# Shaping a nanobody against an archaeal zinc-binding protein

The target is a zinc-binding protein from Methanomassiliicoccales, or possibly one domain of it.

Target sequence: MSEEVDVVICSGYSPGARVLRAAVREASKKERIRMVTVAPALAEIPKAVEEMRALAGRCVVVVDGCEGFCGLQTLMRYGVNPVGKLMLNQYAMVSDKAVQLESEKIVKLVQEARSKCGKA

Starting nanobody: QVQLVESGGGLVQPGGSLRLSCAASGFPISSRYQSWVRQAPGEGFEWVSSIAKDRTIYDGDSAKGRFTTSRDDAKNTLYLQMSNLQPEDTGVYYCATIELYENGLFDVSWGQGTQVTVSS

Predicted complex (target, then binder):
């Protein structure tokens, strides 16, 4: 039931955002993850806003890629309190090593979140 | 002990100005990320403006052109200068700080808020 974890990320095309998306994809090879981006809700697309609000009943973590914390800000706007919060290292360039390093952090974050969300 | 205490709220007429203060204790304000967040009656939290450790400012849509965030490290105080206030700006204004740990995990702490009422 609570095996899948929603990983909410900030959208964008900066090097940090590209590392973030790739790292979530790598982590999803090891853990049951649903990647949720915030851009459609920030654009106030009604279906995306509804889906964002629906996260309140799910096991949710946030992974932000810059000190703007736009993933966290969006979740708070829609009344979603994530059980785990991670900020990636700041990267000037995308690299496979950066993606692998951050993916390992995301796997650990998801495992800890699943434990917090799951009960006997 | 981490504490954030907001002050400076009140009743103003449309077009008026207010300056909010957030006195921080238990940590150097320069060591963390801080934000102004507001909540209108019956609505979710809206991120108004944020300031990073290096003083980079991240403004939300509602702040652009009207609100200015600043920080006085010597007084350990965050400020929000609001101008041209409108009834839509009515709400409780909170100061929040984010502690970012070395492993990338982060936590958020809140103040108790100060009421701003803009009535015609």
């Amino acid at each position: 039931m609570s095996e899948e974890v929603d990983v909410v990320i900030c959208s964008g095309y900066s090097p940090g955002a590209r590392v973030l998306r790739a790292a979530v994809r790598e982590a999803s090879k090891k853990e049951r993850i649903r990647m949720v981006t915030v851009a459609p809700a920030l654009a106030e697309i009604p279906k995306a806003v509804e889906e964002m609000r629906a996260l309140a009943g799910r096991c949710v973590v946030v992974v932000d890629g810059c000190e703007g914390f736009c993933g966290l800000q969006t979740l708070m706007r829609y009344g979603v309190n994530p059980v785990g919060k991670l900020m990636l290292n700041q990267y000037a360039m995308v690299s496979d090593k950066a993606v692998q390093l951050e993916s390992e952090k995301i796997v650990k974050l998801v495992q800890e979140a699943r434990s917090k969300c799951g009960k006997a | 002990q981490v504490q954030l205490v907001e002050s400076g709220g009140g009743l103003v007429q449309p077009g008026g100005s207010l300056r909010l203060s957030c006195a921080a204790s238990g940590f150097p304000i320069s060591s963390r990320y801080q934000s102004w967040v507001r909540q209108a009656p019956g609505e979710g939290f809206e991120w108004v403006s944020s300031i990073a450790k290096d003083r980079t400012i991240y403004d939300g849509d509602s702040a652009k052109g009207r609100f200015t965030t600043s920080r006085d490290d010597a007084k350990n105080t965050l400020y929000l200068q609001m101008s041209n206030l409108q009834p839509e700006d009515t709400g409780v204004y909170y100061c929040a700080t984010i502690e970012l740990y070395e492993n990338g995990l982060f936590d958020v702490s809140w103040g108790q808020g100060t009421q701003v009422t803009v009535s015609s």

The site on the target spans a loop (E67, G68, F69), helical residues (including L72, Q73, M76 and R77) and strand residues (including K85, L86 and M87). Numbering runs sequentially along each chain and follows no antibody scheme. All structures and binding outcomes here are computed predictions, not laboratory measurements.

Each mutant is made from the best design so far, called the baseline, and compared with it. Swaps are always in the binder.

## Y58D and F106W

Y58 in CDR2 rests against target E67 and G68. F106 in CDR3 contacts target F69, L72, K85, L86 and M87, and its backbone hydrogen-bonds to that of K85. If we introduce Y58D and F106W, should we expect the binder to improve?

Result: No, expect a large decline. The mutant cannot be placed reliably on the target. Tryptophan may be too bulky, or aspartate may repel target E67, but the two effects cannot be separated.

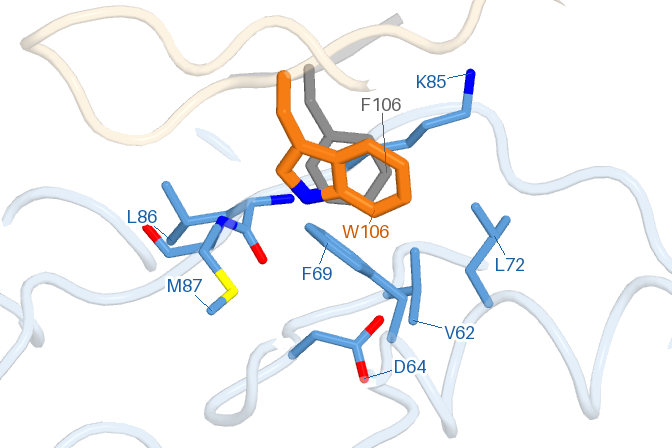
F106W among target V62, D64, F69, L72 and K85 to M87, with the old side chain gray, the new one orange and target residues blue. Dashes in these pictures mark polar contacts in a single prediction; a bond that most other predictions lack is treated as absent in the text.

## G104T

G104 in CDR3 shares a backbone hydrogen bond with target M87. Is G104T an upgrade or a downgrade?

Result: A large predicted downgrade, with no dependable bound arrangement. Glycine may allow a backbone shape or a close approach to the target strand that branched threonine hinders.

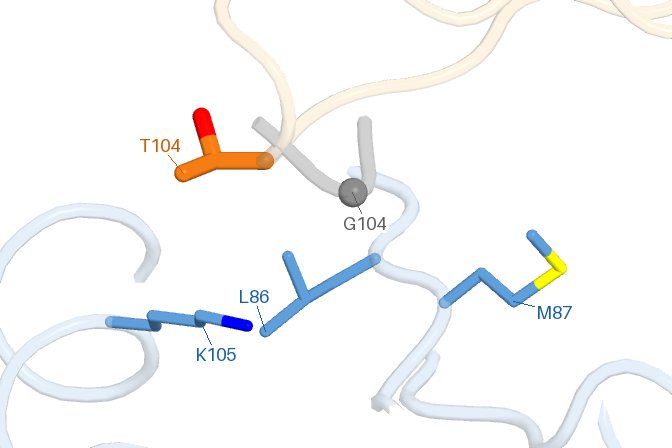
G104T beside target L86, M87 and K105.

## Y33G and L100H

Y33 in CDR1 lies against target E67 and F69 and hydrogen-bonds to Q73 and the G68 backbone. L100 in CDR3 touches target M87. Is Y33G with L100H likely to strengthen binding?

Result: No, it probably weakens it greatly. No convincing complex emerges. Losing the aromatic ring could be responsible, as could putting a polar histidine against methionine.

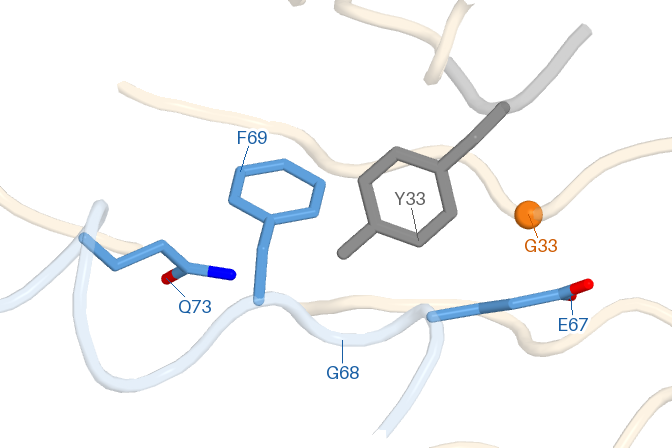
Y33G with target E67, G68, F69 and Q73.

## Y33W and G104W

Binder Y33 sits on the target loop, while G104 meets the backbone of target M87. What verdict describes the binding consequence of swapping both for tryptophan?

Result: Decline. The predicted loss is large, and the binder's placement becomes uncertain. Tryptophan may crowd either position, though neither swap is isolated here.

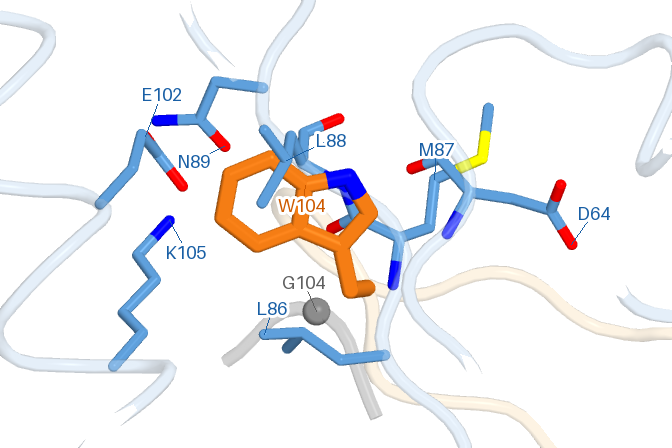
G104W laid onto the baseline's pose, near target D64, L86 to N89, E102 and K105.

## Y33D

Binder Y33 offers its ring to target E67 and F69 and hydrogen-bonds to G68 and Q73. If we swap in aspartate, does the binder hold on any differently?

Result: Yes, it is predicted to lose much of its hold, and no trustworthy pose remains. This single swap shows that the position matters, probably because the target loop favors tyrosine's ring and hydroxyl. A negative charge near target E67 may add to the cost.

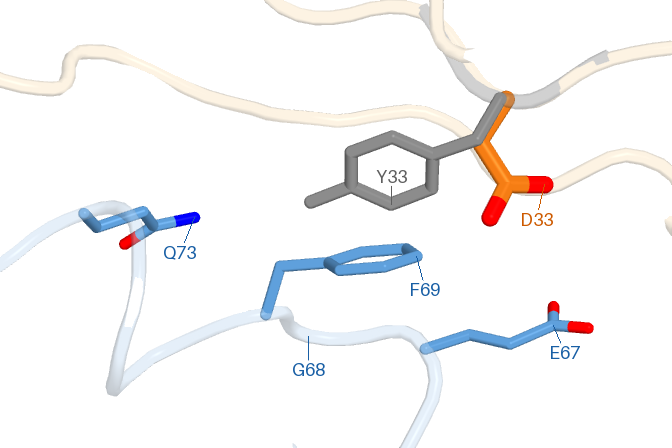
Y33D laid onto the baseline's pose, with target E67, G68, F69 and Q73.

## E99D and L100V

In CDR3, E99 has no consistent target contact, while L100 leans on target M87. What are E99D and L100V likely to do to binding?

Result: Likely enhance it, and both swaps join the baseline. V100 touches target F69 as well as M87, while D99 still has no regular partner on the target. Compact valine may fit this hydrophobic patch better, but an effect of D99 on loop shape cannot be excluded.

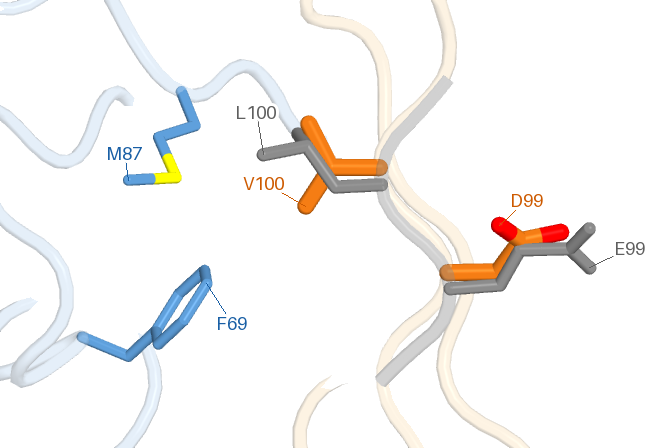
L100V and E99D with target F69 and M87.

## F106Y

Binder F106 nestles among target F69, L72 and K85 to M87. If we add a hydroxyl through F106Y, should we expect an improvement?

Result: No, expect no meaningful change. Y106 keeps the same contacts and adds a hydrogen bond to target D64. That bond may only repay the cost of taking the hydroxyl out of water. The baseline keeps F106.

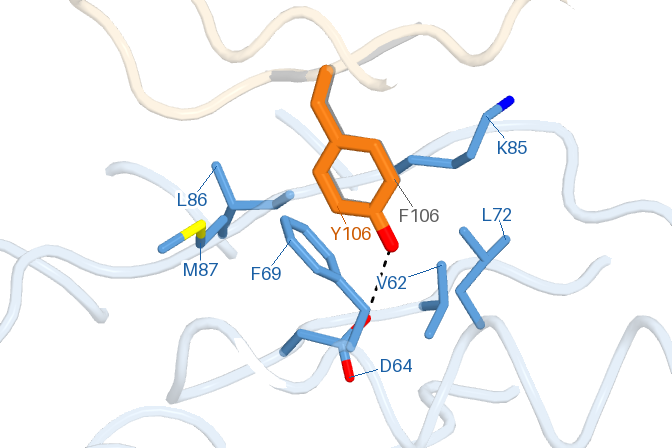
F106Y among target V62, D64, F69, L72 and K85 to M87.

## A52K

A52 in CDR2 only grazes target E67. For binding, is A52K an upgrade or a downgrade?

Result: A predicted upgrade, and K52 is carried forward. The lysine lies along target E67 and forms a salt bridge with it. Binder D54 no longer holds its negative charge close to that glutamate, and binder Y58 stops touching it. Better charge matching is the likely reason for the gain.

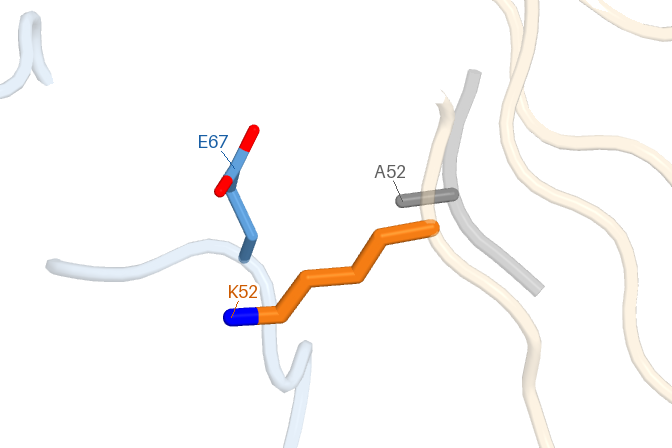
A52K beside target E67.

## F106L

The ring of binder F106 reaches target F69, L72, K85, L86 and M87. Is F106L likely to strengthen binding?

Result: No, it probably weakens it severely. L106 retains target F69 and K85, including the backbone hydrogen bond, but loses L72, L86 and M87. Binder W47 also loses target L72. Being hydrophobic seems insufficient here, as leucine apparently fills the space less well than a broad ring.

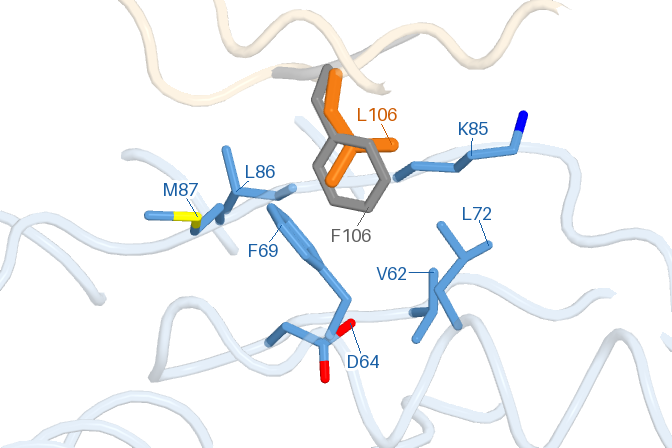
F106L among target V62, D64, F69, L72 and K85 to M87.

## Y58G

In the current baseline, binder Y58 makes no persistent contact with the target. What is the binding consequence of Y58G?

Result: Decline, according to the prediction. G58 makes no persistent contact either, so the contacts do not explain the loss. Glycine might loosen CDR2.

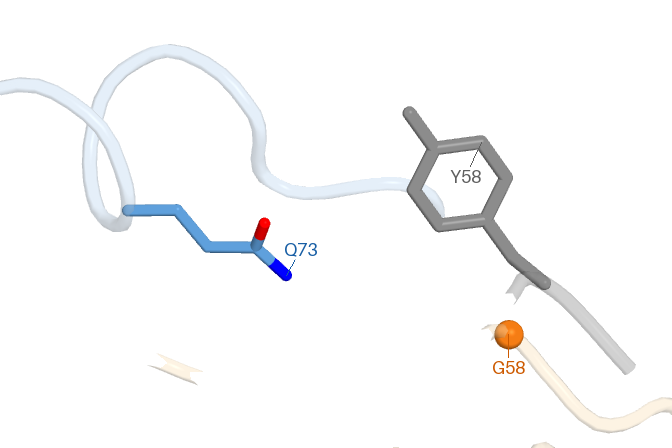
Y58G with target Q73.

## Y33F

Binder Y33 now hydrogen-bonds to target E67 and presses against E67 and F69. If we swap in phenylalanine, does the binder hold on any differently?

Result: Yes, its modelled hold weakens. F33 preserves the packing but lacks the hydrogen bond. The loss is milder than with Y33D on the starting design, suggesting that ring and hydroxyl both contribute.

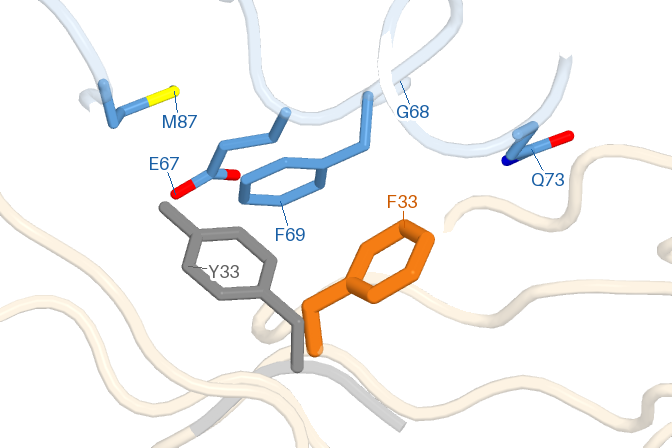
Y33F with target E67, G68, F69, Q73 and M87.

## Q34M and L105I

Q34 in CDR1 has no stable target contact, and L105 in CDR3 rests on target L86. What are Q34M and L105I likely to do to binding?

Result: Likely enhance it, so both enter the baseline. M34 also lacks a stable contact, and I105 only brushes target K85, L86 and L109. Binder Y33 shifts its hydrogen bond from target E67 to Q73. The benefit may come indirectly from how the loops settle, and neither swap can claim it alone.

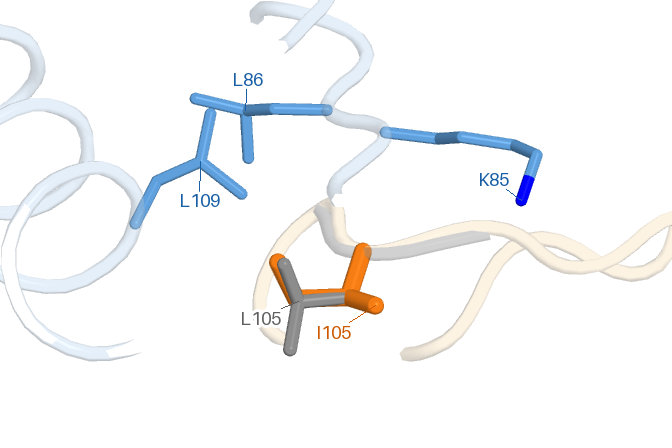
L105I beside target K85, L86 and L109.

## G104A and F106Y

Binder G104 and F106 make backbone hydrogen bonds to target M87 and K85 respectively, with the ring also reaching F69 and L72. If we introduce G104A and F106Y, should we expect an improvement?

Result: No, expect a steep decline. The binder has no well-defined position on the target. Because F106Y alone is neutral on an earlier baseline, suspicion falls on alanine: even a methyl group may be too much at position 104.

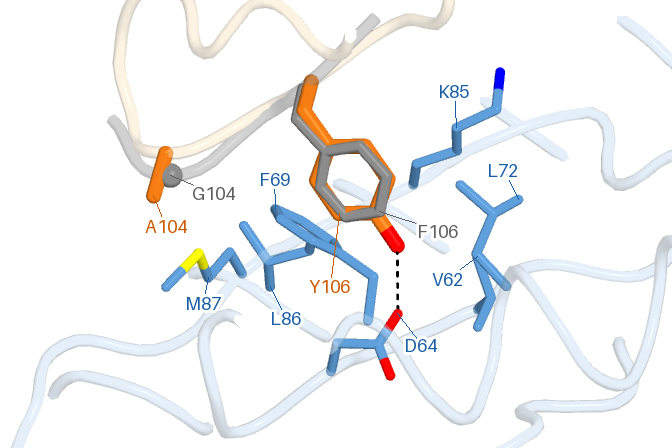
F106Y and G104A with target V62, D64, F69, L72 and K85 to M87.

## K52S and I105L

Binder K52 forms a salt bridge with target E67, while I105 skims target K85, L86 and L109. Is K52S with I105L an upgrade or a downgrade?

Result: A large predicted downgrade. S52 scarcely reaches target E67, L105 settles back onto target L86, and binder F45 loses a backbone hydrogen bond to target R77. The missing salt bridge is a plausible cause, though the return to leucine may share the blame.

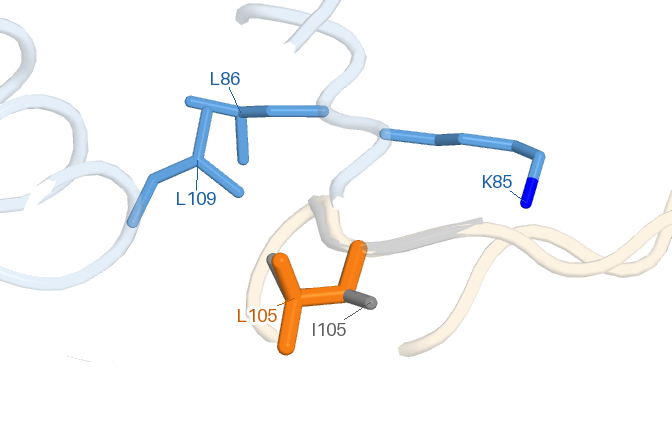
I105L beside target K85, L86 and L109.

## K52N and I105N

Binder K52 pairs with target E67, and I105 lightly touches target K85, L86 and L109. Is asparagine at both positions likely to strengthen binding?

Result: No, it probably weakens it. N52 makes only glancing contact with target E67, while N105 keeps the light contacts and adds another with target E112. The decline again fits a lost charge pair, although the swap at 105 could contribute.

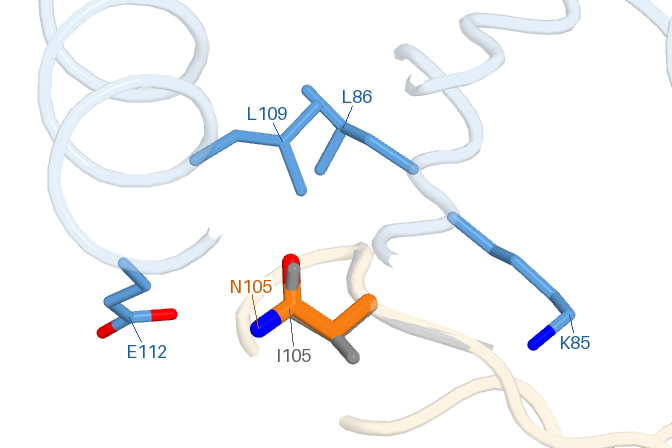
I105N beside target K85, L86, L109 and E112.

## G104H and I105V

Binder G104 bonds to the backbone of target M87, and neighboring I105 grazes target K85, L86 and L109. What verdict describes the binding consequence of G104H with I105V?

Result: Decline. The computed drop is large, even though H104 keeps the backbone bond and adds hydrogen bonds to target N89 and K105. V105 brushes only target K85 and L86, and binder V100 loses target F69. A side chain at 104 may displace CDR3 at a cost the new bonds cannot repay, but valine's share is unknown.

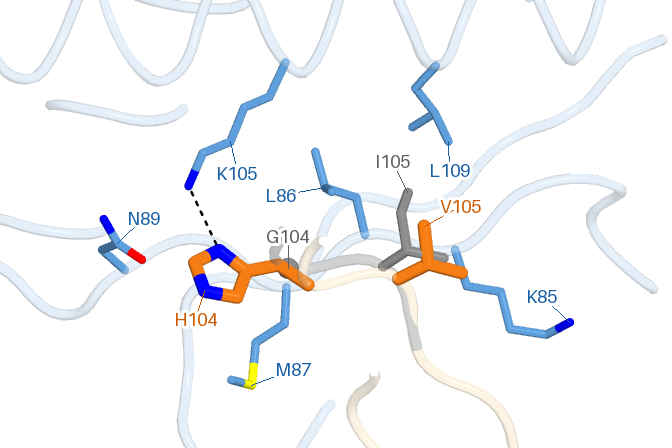
G104H and I105V with target K85, L86, M87, N89, K105 and L109.

## The best design

The best design carries Q34M, A52K, E99D, L100V and L105I, and is predicted to bind far better than the starting nanobody.

Final sequence: QVQLVESGGGLVQPGGSLRLSCAASGFPISSRYMSWVRQAPGEGFEWVSSIKKDRTIYDGDSAKGRFTTSRDDAKNTLYLQMSNLQPEDTGVYYCATIDVYENGIFDVSWGQGTQVTVSS

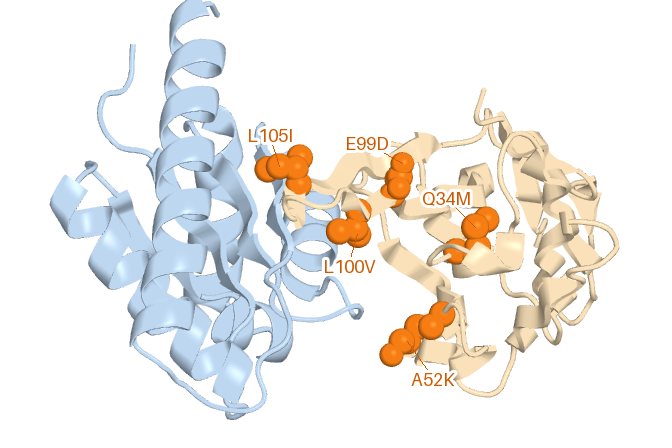
The whole final complex, with the target pale blue, the binder pale orange and side chains that differ from the start as orange spheres.

## What this target wants from a binder

The predictions favor a CDR3 that pairs its backbone with target K85 and M87 and covers the hydrophobic patch around target F69. That calls for glycine at binder position 104 and phenylalanine or tyrosine at 106, supported by hydrophobic I98, V100 and V108.

At the target loop, they favor tyrosine at binder position 33, for both packing and hydrogen bonding, and lysine at 52 opposite target E67. Binder framework residues F45, W47 and W110 cover the target helix around L72 to M76, though no mutant tests them. Binder M34, D99, V100 and I105 are favored only as members of paired swaps.

The predictions argue against adding a side chain at binder position 104, shrinking the ring at 106 to leucine, stripping the ring or hydroxyl from 33, or giving up the charge at 52. They also favor keeping Y58 over glycine, despite its lack of lasting contact. An extra hydrogen bond is no guarantee of better predicted binding, especially when existing packing is lost.